Student: The target is a response regulator receiver domain-containing protein from Chitinophaga, with this sequence: MPYRCAIVDDEPLAVELLSNYLGSIDRVELIMTTDKLQGVEQLISENKVDLILLDVNLKGVKRDSINLLLRKKNCHFIIVTAYPLSYIKDITIGPDHGYLAKPVSFTRFQQEVKKILGIQV

The starting binder is a nanobody: EVQLVESGGGLVQPGRSLTLSCAASGFTVEGKLMGWYRQAPGKQRELVAAIFGDRTMYADSVKGRFTISRDNAKNSIYLQMNSLRPEDTALYYCAAGIRRLSPFYWGQGTQVTVSS

Modelled complex:
């Protein structure tokens, strides 16, 4: 039963990098990549996603929309951003959210995904 | 068979330059996600630079000093490393993302040592 993962990011290089990183983790499959919140909002409402890798710096997306998404409790979130946490104070990050600074390292990616999903290393 | 062969590492003094090369075989580098990673003893493997199409990405620690490039005719990627520092000392790996949603292919690495 693989965990179903989606990537929300509008930078093609970042999507390719994260997609390849996910391919190296057993028990995780990638079901969607998108540059829009609407696609993942539907997956969440239908309980069809377990983990969302979310860039908070999406073109044309309001921080309020990101905050509303992060309040959902029926899936996990890892925030993937080029900014330090101190720069994104208007994003409400809870203790159950993961965080990865861009550019994302392979080892940190594996550790953060496994931690958030509760997979033994 | 996919292979990535790194070369160009060595011992250099701080402030000097090196060029790393990665020759690919078994696939064409054009249009693929390619990158350089490094691992120092006792540390995690980290991304140094990546290239995909006309897009590049660099670790903050190397921006302005390192340049990734691709030569499609030679089926190779390069890492130009300028103003080298002792903290750049590491085993440098070439990586290829040939198929989306599949594990990277990795080279065996080339050692770079920056020391007085």
């Amino acid at each position: 039963m693989p965990y179903r993962c989606a990537i929300v990011d509008d930078e093609p290089l970042a999507v390719e990098l994260l997609s390849n990183y996910l391919g190296s983790i057993d028990r995780v499959e990638l079901i969607m990549t998108t540059d829009k919140l609407q696609g993942v909002e539907q997956l969440i409402s239908e309980n069809k996603v377990d983990l969302i890798l979310l860039d908070v710096n999406l073109k044309g997306v309001k921080r309020d929309s990101i905050n509303l998404l992060l309040r959902k409790k029926n899936c996990h979130f890892i925030i993937v951003t080029a900014y330090p946490l101190s720069y994104i104070k208007d994003i409400t990050i809870g203790p159950d959210h993961g965080y990865l600074a861009k550019p994302v390292s392979f080892t940190r990616f594996q550790q953060e995904v496994k931690k958030i999903l509760g997979i033994q290393v | 068979e996919v292979q990535l062969v790194e070369s160009g590492g060595g011992l250099v003094q701080p402030g000097r330059s090196l060029t790393l090369s990665c020759a690919a075989s078994g696939f064409t580098v054009e249009g693929k996600l390619m990158g350089w990673y490094r691992q120092a003893p006792g540390k995690q493997r980290e991304l140094v630079a990546a290239i995909f199409g006309d897009r590049t990405m660099y670790a903050d620690s190397v921006k302005g000093r390192f340049t990734i490039s691709r030569d499609n005719a030679k089926n190779s990627i390069y890492l130009q490393m300028n103003s080298l520092r002792p903290e750049d000392t590491a085993l440098y790996y070439c990586a290829a993302g040939i198929r989306r949603l599949s594990p990277f292919y990795w080279g065996q690495g080339t050692q770079v040592t920056v020391s007085s």

Numbering each chain sequentially, rather than by an antibody scheme, how does the binder sit?

Tutor: All structures and outcomes here are computed predictions, untested by experiment. The binder lies mainly along a target helix. Its Phe52, Arg55 and Met57 in CDR2 gather around target Leu13, while Leu33 in CDR1 meets target Leu13, Glu16 and Leu17. In CDR3, Arg100 forms a salt bridge with target Glu16, and Phe104 rests against target Leu17, Asn20 and Tyr21. From the framework, Tyr37 hydrogen-bonds to target Tyr21.

Student: What does the first trial, p.Leu33Gln, do to the binder's affinity?

Tutor: It sharply lowers predicted affinity. Binder Leu33 lies against target Leu13, Glu16 and Leu17, whereas the glutamine variant has no reliable placement. A polar amide probably makes a poor neighbour for two leucines. The start remains the running best.

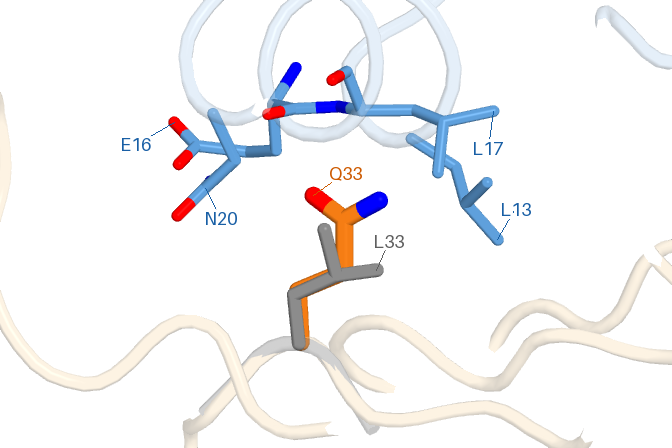
Binder p.Leu33Gln is shown with the old side chain gray, the new one orange, and target Leu13, Glu16, Leu17 and Asn20 blue. These views use one predicted model apiece and draw its polar contacts as dashes; a bond that most other predictions lack is treated as absent in the text.

Student: Is a variant with p.Phe52Glu and p.Pro103Asp likely to gain or lose affinity?

Tutor: It is likely to lose a great deal. Binder Phe52 covers target Pro12, Leu13 and Glu16, and binder Pro103 in CDR3 grazes target Gly23. With both replaced, the docking is uncertain. Glutamate may sacrifice nonpolar contact and repel target Glu16, though losing proline could also loosen the loop.

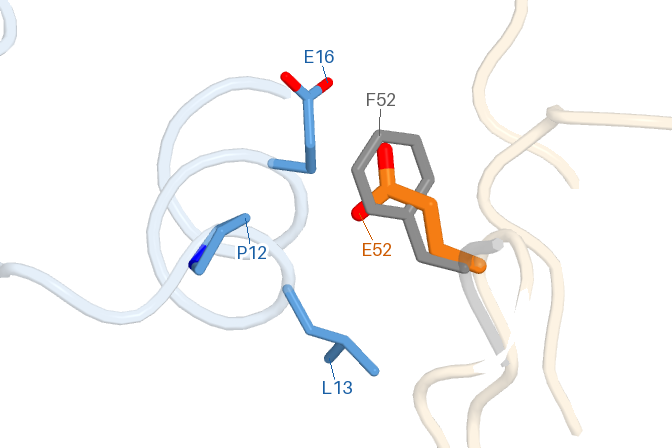
Binder p.Phe52Glu appears beside target Pro12, Leu13 and Glu16.

Student: True or false: p.Ala50Tyr with p.Phe104Glu would boost affinity.

Tutor: False; predicted affinity goes down. Binder Ala50 in CDR2 only brushes target Leu13, while binder Phe104 lies against target Leu17, Asn20 and Tyr21. No dependable arrangement emerges for the variant. Tyrosine may crowd its site, or glutamate may suit the largely nonpolar patch poorly.

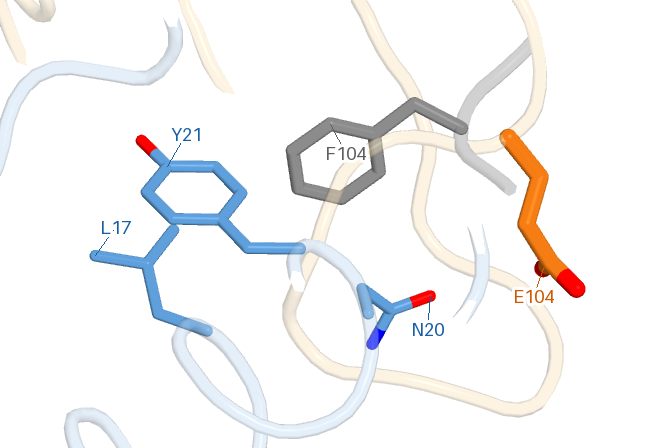
Binder p.Phe104Glu appears with target Leu17, Asn20 and Tyr21.

Student: Identify the impact of p.Gly97Arg on binding strength.

Tutor: Modelled binding strength decreases greatly. Binder Gly97 in CDR3 just reaches target Asn20, and the arginine variant cannot be placed with confidence. Glycine takes little room and permits unusual backbone angles, and either property might matter here.

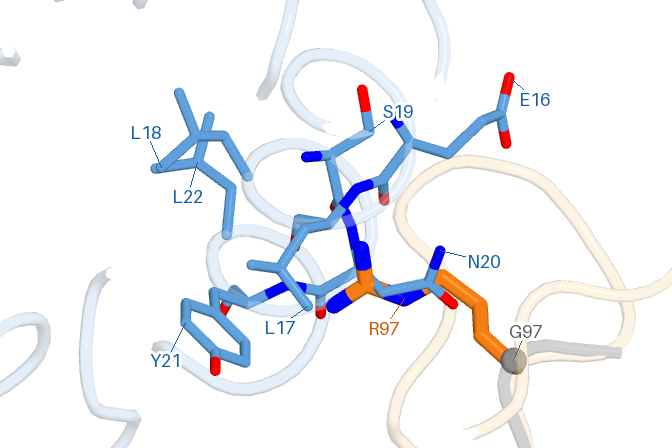
Binder p.Gly97Arg is shown beside the target stretch from Glu16 to Leu22.

Student: What consequence does p.Ala50His have for binding?

Tutor: Binding is predicted to become weaker. Alanine's light touch on target Leu13 gives way to an uncertain pose. Since this change comes alone, it suggests that a polar ring fits badly beside that leucine. The start is still the running best.

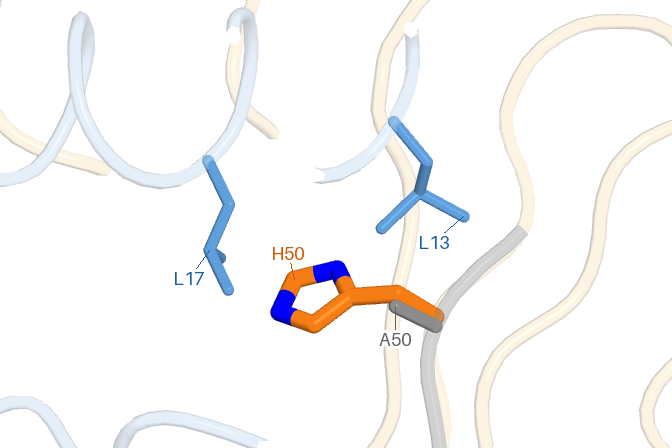
Binder p.Ala50His appears near target Leu13 and Leu17.

Student: What would you expect p.Met57Ala to do to binding, if anything?

Tutor: I would expect it to strengthen binding greatly. Binder Met57 contacts the target's Leu13 and Pro103, while alanine keeps only Leu13. A lost contact does not explain the gain; perhaps the long methionine hinders close seating. This variant becomes the running best.

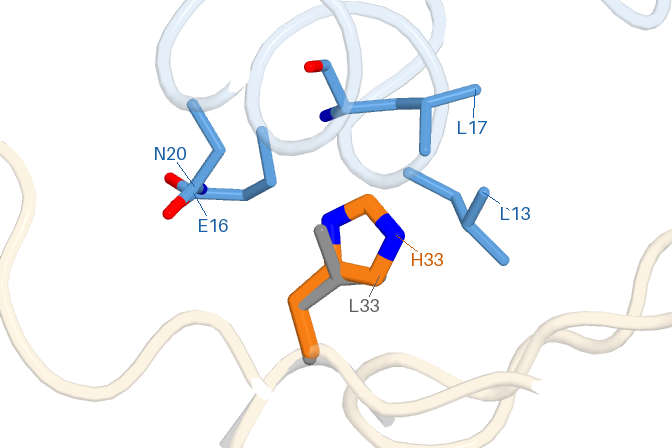
Student: What does p.Arg100Asn do to affinity?

Tutor: That question skips a trial, so the sequence needs setting straight: before the change at binder position 57 comes p.Leu33His with p.Arg99Lys, made from the start and predicted to weaken binding greatly. Binder Leu33 meets target Leu13, Glu16 and Leu17, and binder Arg99 in CDR3 skims target Asn20, but the variant has no trustworthy pose. Another polar residue at position 33 is a plausible cause, although lysine may contribute. Only p.Met57Ala is carried forward.

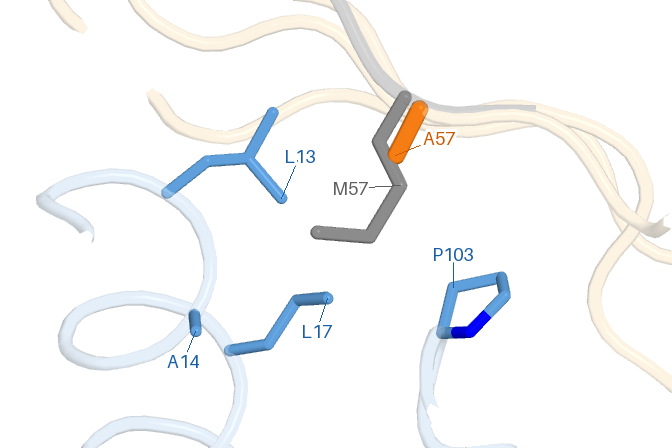
Binder p.Met57Ala appears with target Leu13, Ala14, Leu17 and Pro103.

Student: On that running best, is p.Arg100Asn likely to gain or lose affinity?

Tutor: It is likely to lose heavily. Binder Arg100 lies along target Glu16 and Ser19 and pairs its charge with the glutamate. With asparagine, the binder's position is unresolved. A short, neutral side chain cannot replace that salt bridge, which probably accounts for the loss.

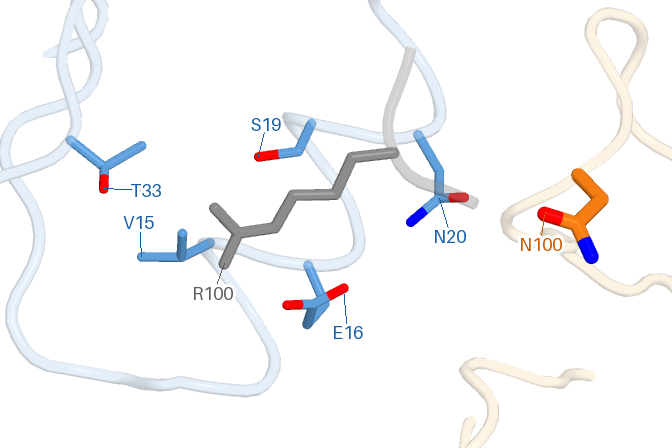
Binder p.Arg100Asn appears with target Glu16, Ser19 and Thr33.

Student: True or false: p.Phe52Leu would boost affinity.

Tutor: False; predicted affinity stays about level. Leucine keeps target Leu13 and Glu16 but gives up Pro12. An aromatic ring therefore seems dispensable if a suitable hydrophobic side chain takes its place. The running best retains Phe52.

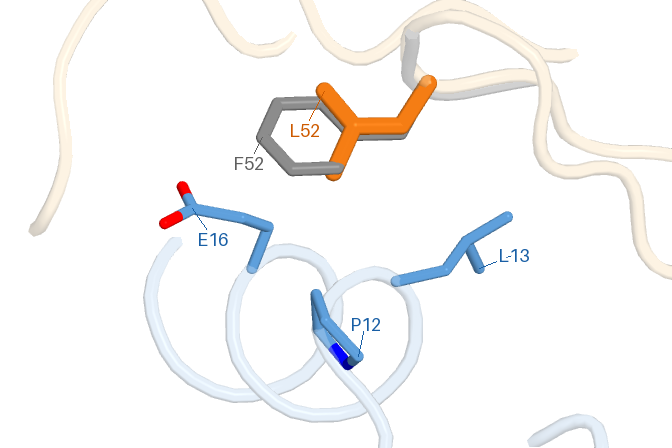
Binder p.Phe52Leu is shown against target Pro12, Leu13 and Glu16.

Student: Identify the impact of p.Ala50Leu with p.Leu101Gly.

Tutor: Computed binding strength increases. Binder Leu50 reaches target Leu13 and Leu17, where alanine hardly met Leu13. In CDR3, Gly101 gives up leucine's contacts with target Leu22 and Leu30 and a backbone hydrogen bond to target Ser19, merely skimming the helix.

Elsewhere, binder Arg100 gains a hydrogen bond to target Thr33 and binder Phe104 gains contact with target Leu17, while binder Leu33, Gln44 and Trp106 lose target Asn20, Gln111 and Phe106, respectively. Better hydrophobic filling may outweigh the losses, but neither change is isolated. Both enter the running best.

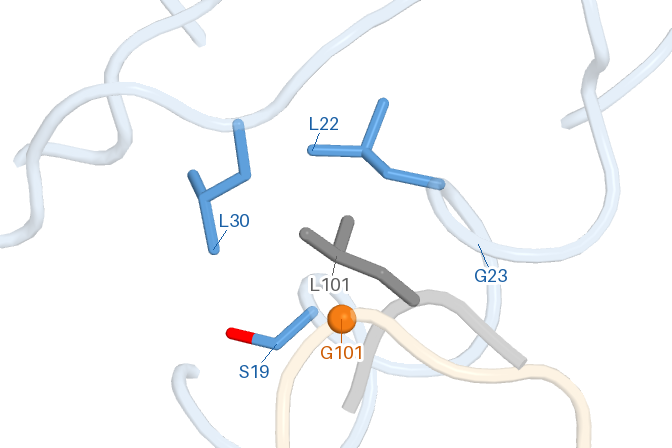
Binder p.Leu101Gly appears with target Ser19, Leu22, Gly23 and Leu30.

Student: What consequence do p.Leu50Phe and p.Phe52His have together?

Tutor: Predicted binding becomes much weaker. Binder Leu50 and Phe52 together cover target Pro12, Leu13, Glu16 and Leu17, and their replacements leave no convincing pose. Phenylalanine may be too bulky at the first site, or histidine too polar at the second. Neither is kept.

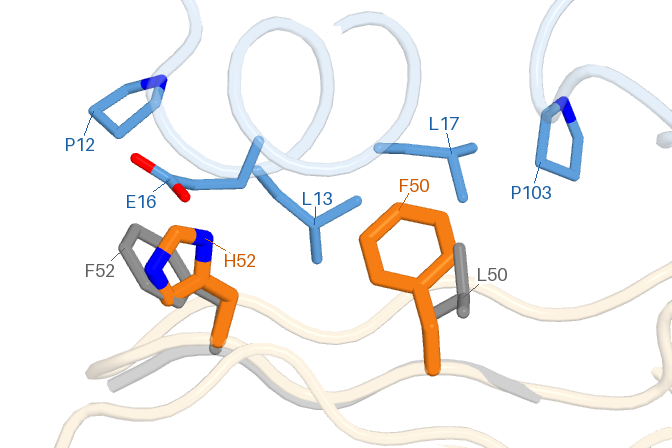
Binder p.Leu50Phe and p.Phe52His appear with target Pro12, Leu13, Glu16, Leu17 and Pro103.

Student: What would you expect from p.Ser102Asp with p.Phe104Leu?

Tutor: I would expect stronger binding. In CDR3, Ser102 only grazes target Ser19, Asn20 and Gly23, whereas Asp102 makes a backbone hydrogen bond with that asparagine. Binder Leu104 keeps target Asn20 and Tyr21 but lets go of Leu17. The loop may settle better, through either change or both. The pair joins the running best.

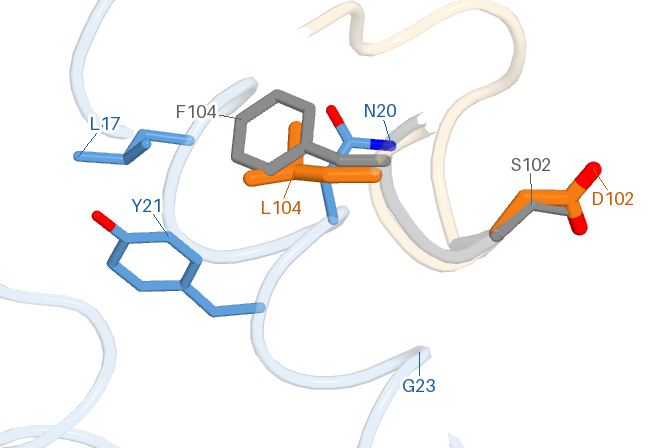
Binder p.Ser102Asp and p.Phe104Leu appear with target Leu17, Asn20, Tyr21 and Gly23.

Student: What does p.Phe52Tyr do to affinity?

Tutor: It lowers predicted affinity. The ring still meets target Pro12 and Leu13 but trades Glu16 for Glu11, and binder Ala57 loses target Leu13. Accommodating the added hydroxyl seems to shift the fit, so phenylalanine stays.

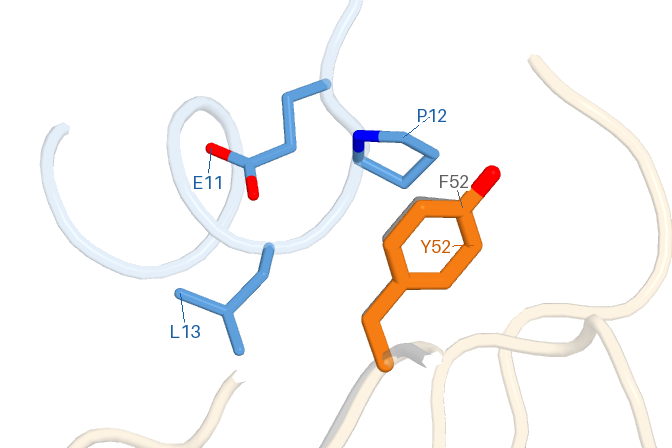
Binder p.Phe52Tyr appears with target Glu11, Pro12 and Leu13, the old binder overlaid on the new pose.

Student: Is a variant with p.Leu33Asn and p.Arg55Trp likely to gain or lose affinity?

Tutor: A large loss is predicted. In the running best, Leu33 contacts target Glu16 and Leu17, and Arg55 contacts target Pro12 and Leu13. The variant's placement is unreliable. This fits the earlier polar replacements of binder Leu33, but the bulky tryptophan could also be responsible.

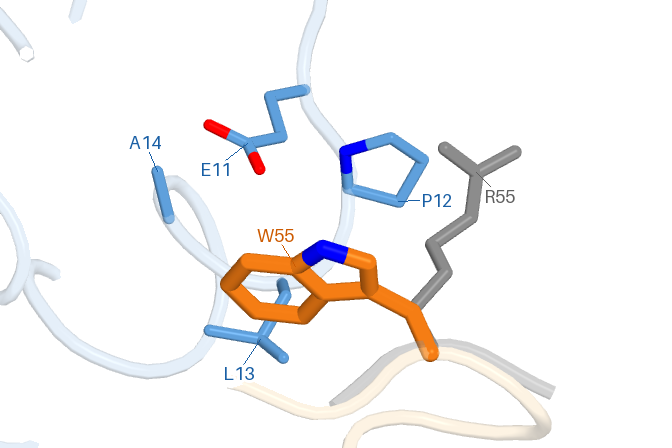
Binder p.Arg55Trp appears beside target Glu11, Pro12, Leu13 and Ala14.

Student: True or false: p.Thr56Lys with p.Gly97Arg would boost affinity.

Tutor: False; computed affinity falls steeply. Binder position 56 in CDR2 only brushes target Leu13 with either residue. Binder Arg97 exchanges glycine's faint contact with target Asn20 for a salt bridge to target Glu16, but in a different pose. As arginine also fares badly alone, it may be incompatible with the original seating.

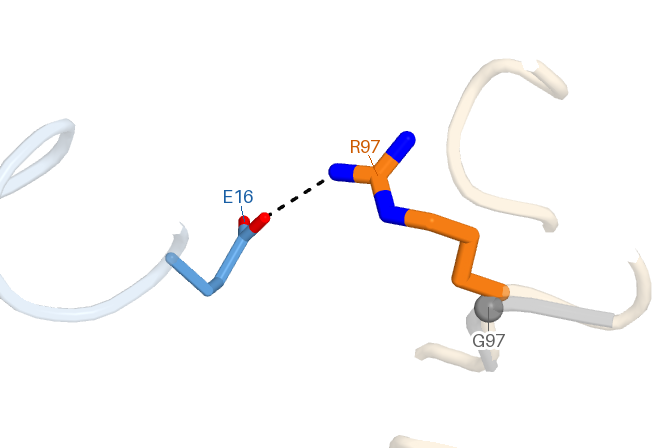
Binder p.Gly97Arg appears with target Glu16, the old binder overlaid on the new pose.

Student: Identify the impact of p.Pro103Met on binding strength.

Tutor: Predicted strength decreases sharply. Binder Pro103 now rests against target Gly23 and Ser24, and methionine leaves the docking in doubt. Proline's ring probably supplies both a compact contact and a backbone restraint that a flexible side chain lacks.

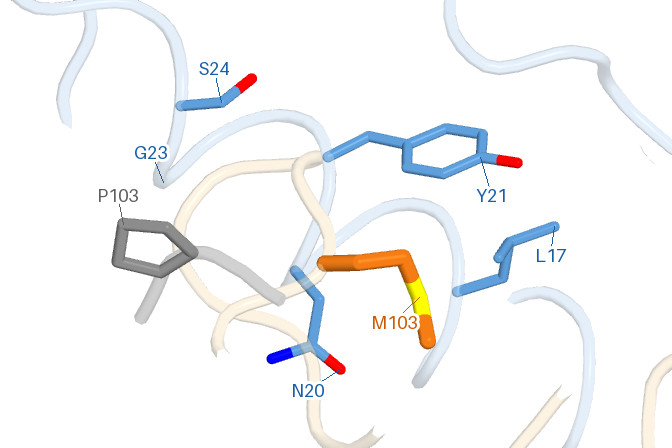
Binder p.Pro103Met appears with target Asn20, Tyr21, Gly23 and Ser24.

Student: What consequence does p.Phe52Ile with p.Arg55Trp have?

Tutor: Modelled binding becomes far weaker. Both new residues contact target Leu13 but lose Pro12, and isoleucine also loses target Glu16. Binder Leu33 and Ala57 part from target Glu16 and Leu13, respectively. Shape seems to matter as well as hydrophobicity, though either change could cause the loosening.

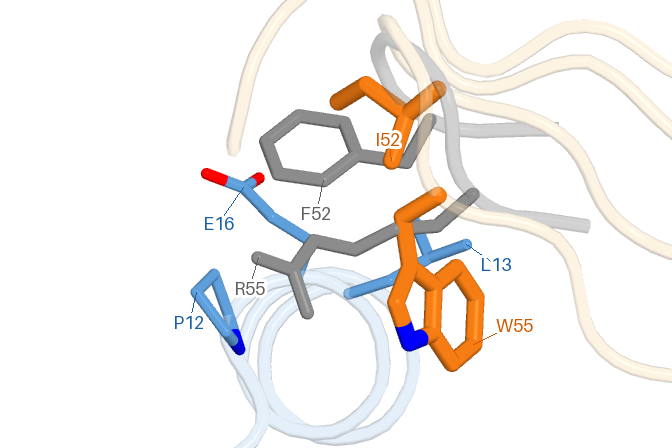
Binder p.Phe52Ile and p.Arg55Trp appear with target Pro12, Leu13 and Glu16.

Student: What would you expect p.Phe52Val with p.Leu104Ile to do?

Tutor: I would expect much weaker binding. Binder Phe52 covers target Pro12, Leu13 and Glu16, and binder Leu104 meets target Asn20 and Tyr21, but neither replacement holds a consistent contact. Binder Arg55 and Ala57 also lose contacts, and binder Arg99 loses its backbone hydrogen bond with target Asn20. Both new side chains branch close to the backbone, which may spoil the fit. Neither is kept.

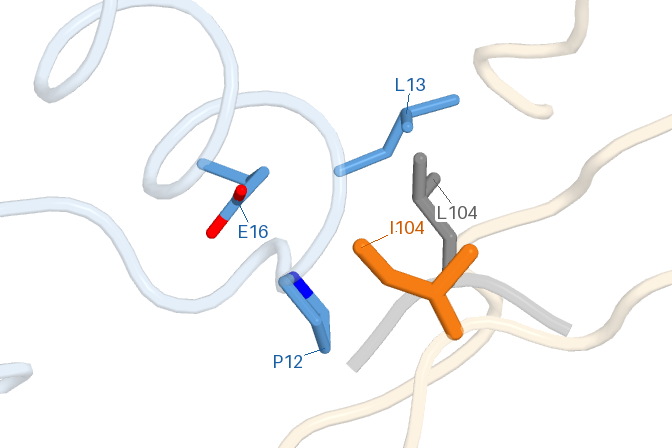
Binder p.Leu104Ile appears with target Pro12, Leu13 and Glu16, the old binder overlaid on the new pose.

Student: Which design is best overall?

Tutor: The one carrying p.Ala50Leu, p.Met57Ala, p.Leu101Gly, p.Ser102Asp and p.Phe104Leu. It has a confidently modelled interface and is predicted to bind far better than the start. Its sequence is: EVQLVESGGGLVQPGRSLTLSCAASGFTVEGKLMGWYRQAPGKQRELVALIFGDRTAYADSVKGRFTISRDNAKNSIYLQMNSLRPEDTALYYCAAGIRRGDPLYWGQGTQVTVSS

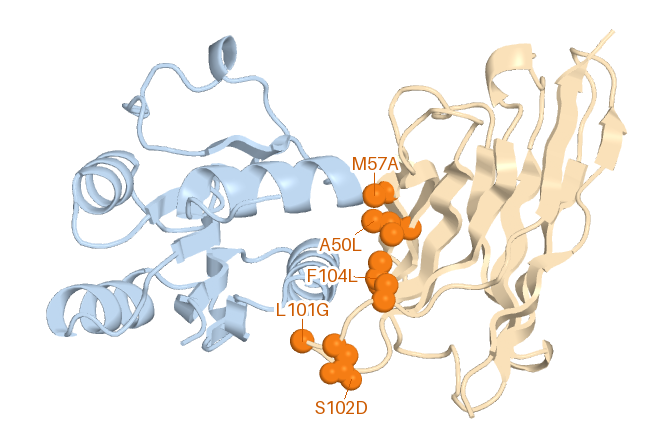
The final complex shows the target in pale blue and the binder in pale orange, with side chains that differ from the start as orange spheres.

Student: What does this target want from a binder?

Tutor: The predictions favor hydrophobic cover over target Pro12, Leu13 and Leu17, supplied by binder Leu33, Leu50 and Phe52, with leucine also tolerated at 52. Beside them, they favor keeping Arg55 and having a small alanine at 57, the only gain traced to a single change. Binder Arg100 supplies the positive charge for target Glu16.

Farther along the helix, the favored CDR3 keeps Gly97 and Pro103 and places Asp102 and Leu104 by target Asn20. Those last two, like binder Leu50 and Gly101, are supported only as a pair.

In the binder, the predictions argue against polar residues at 33, rings at 50, tyrosine at 52, arginine at 97, and replacing Arg100 or Pro103. Less certainly, because the evidence comes from paired changes, they disfavor glutamate, histidine, valine or isoleucine at 52, tryptophan at 55, and glutamate or isoleucine at 104.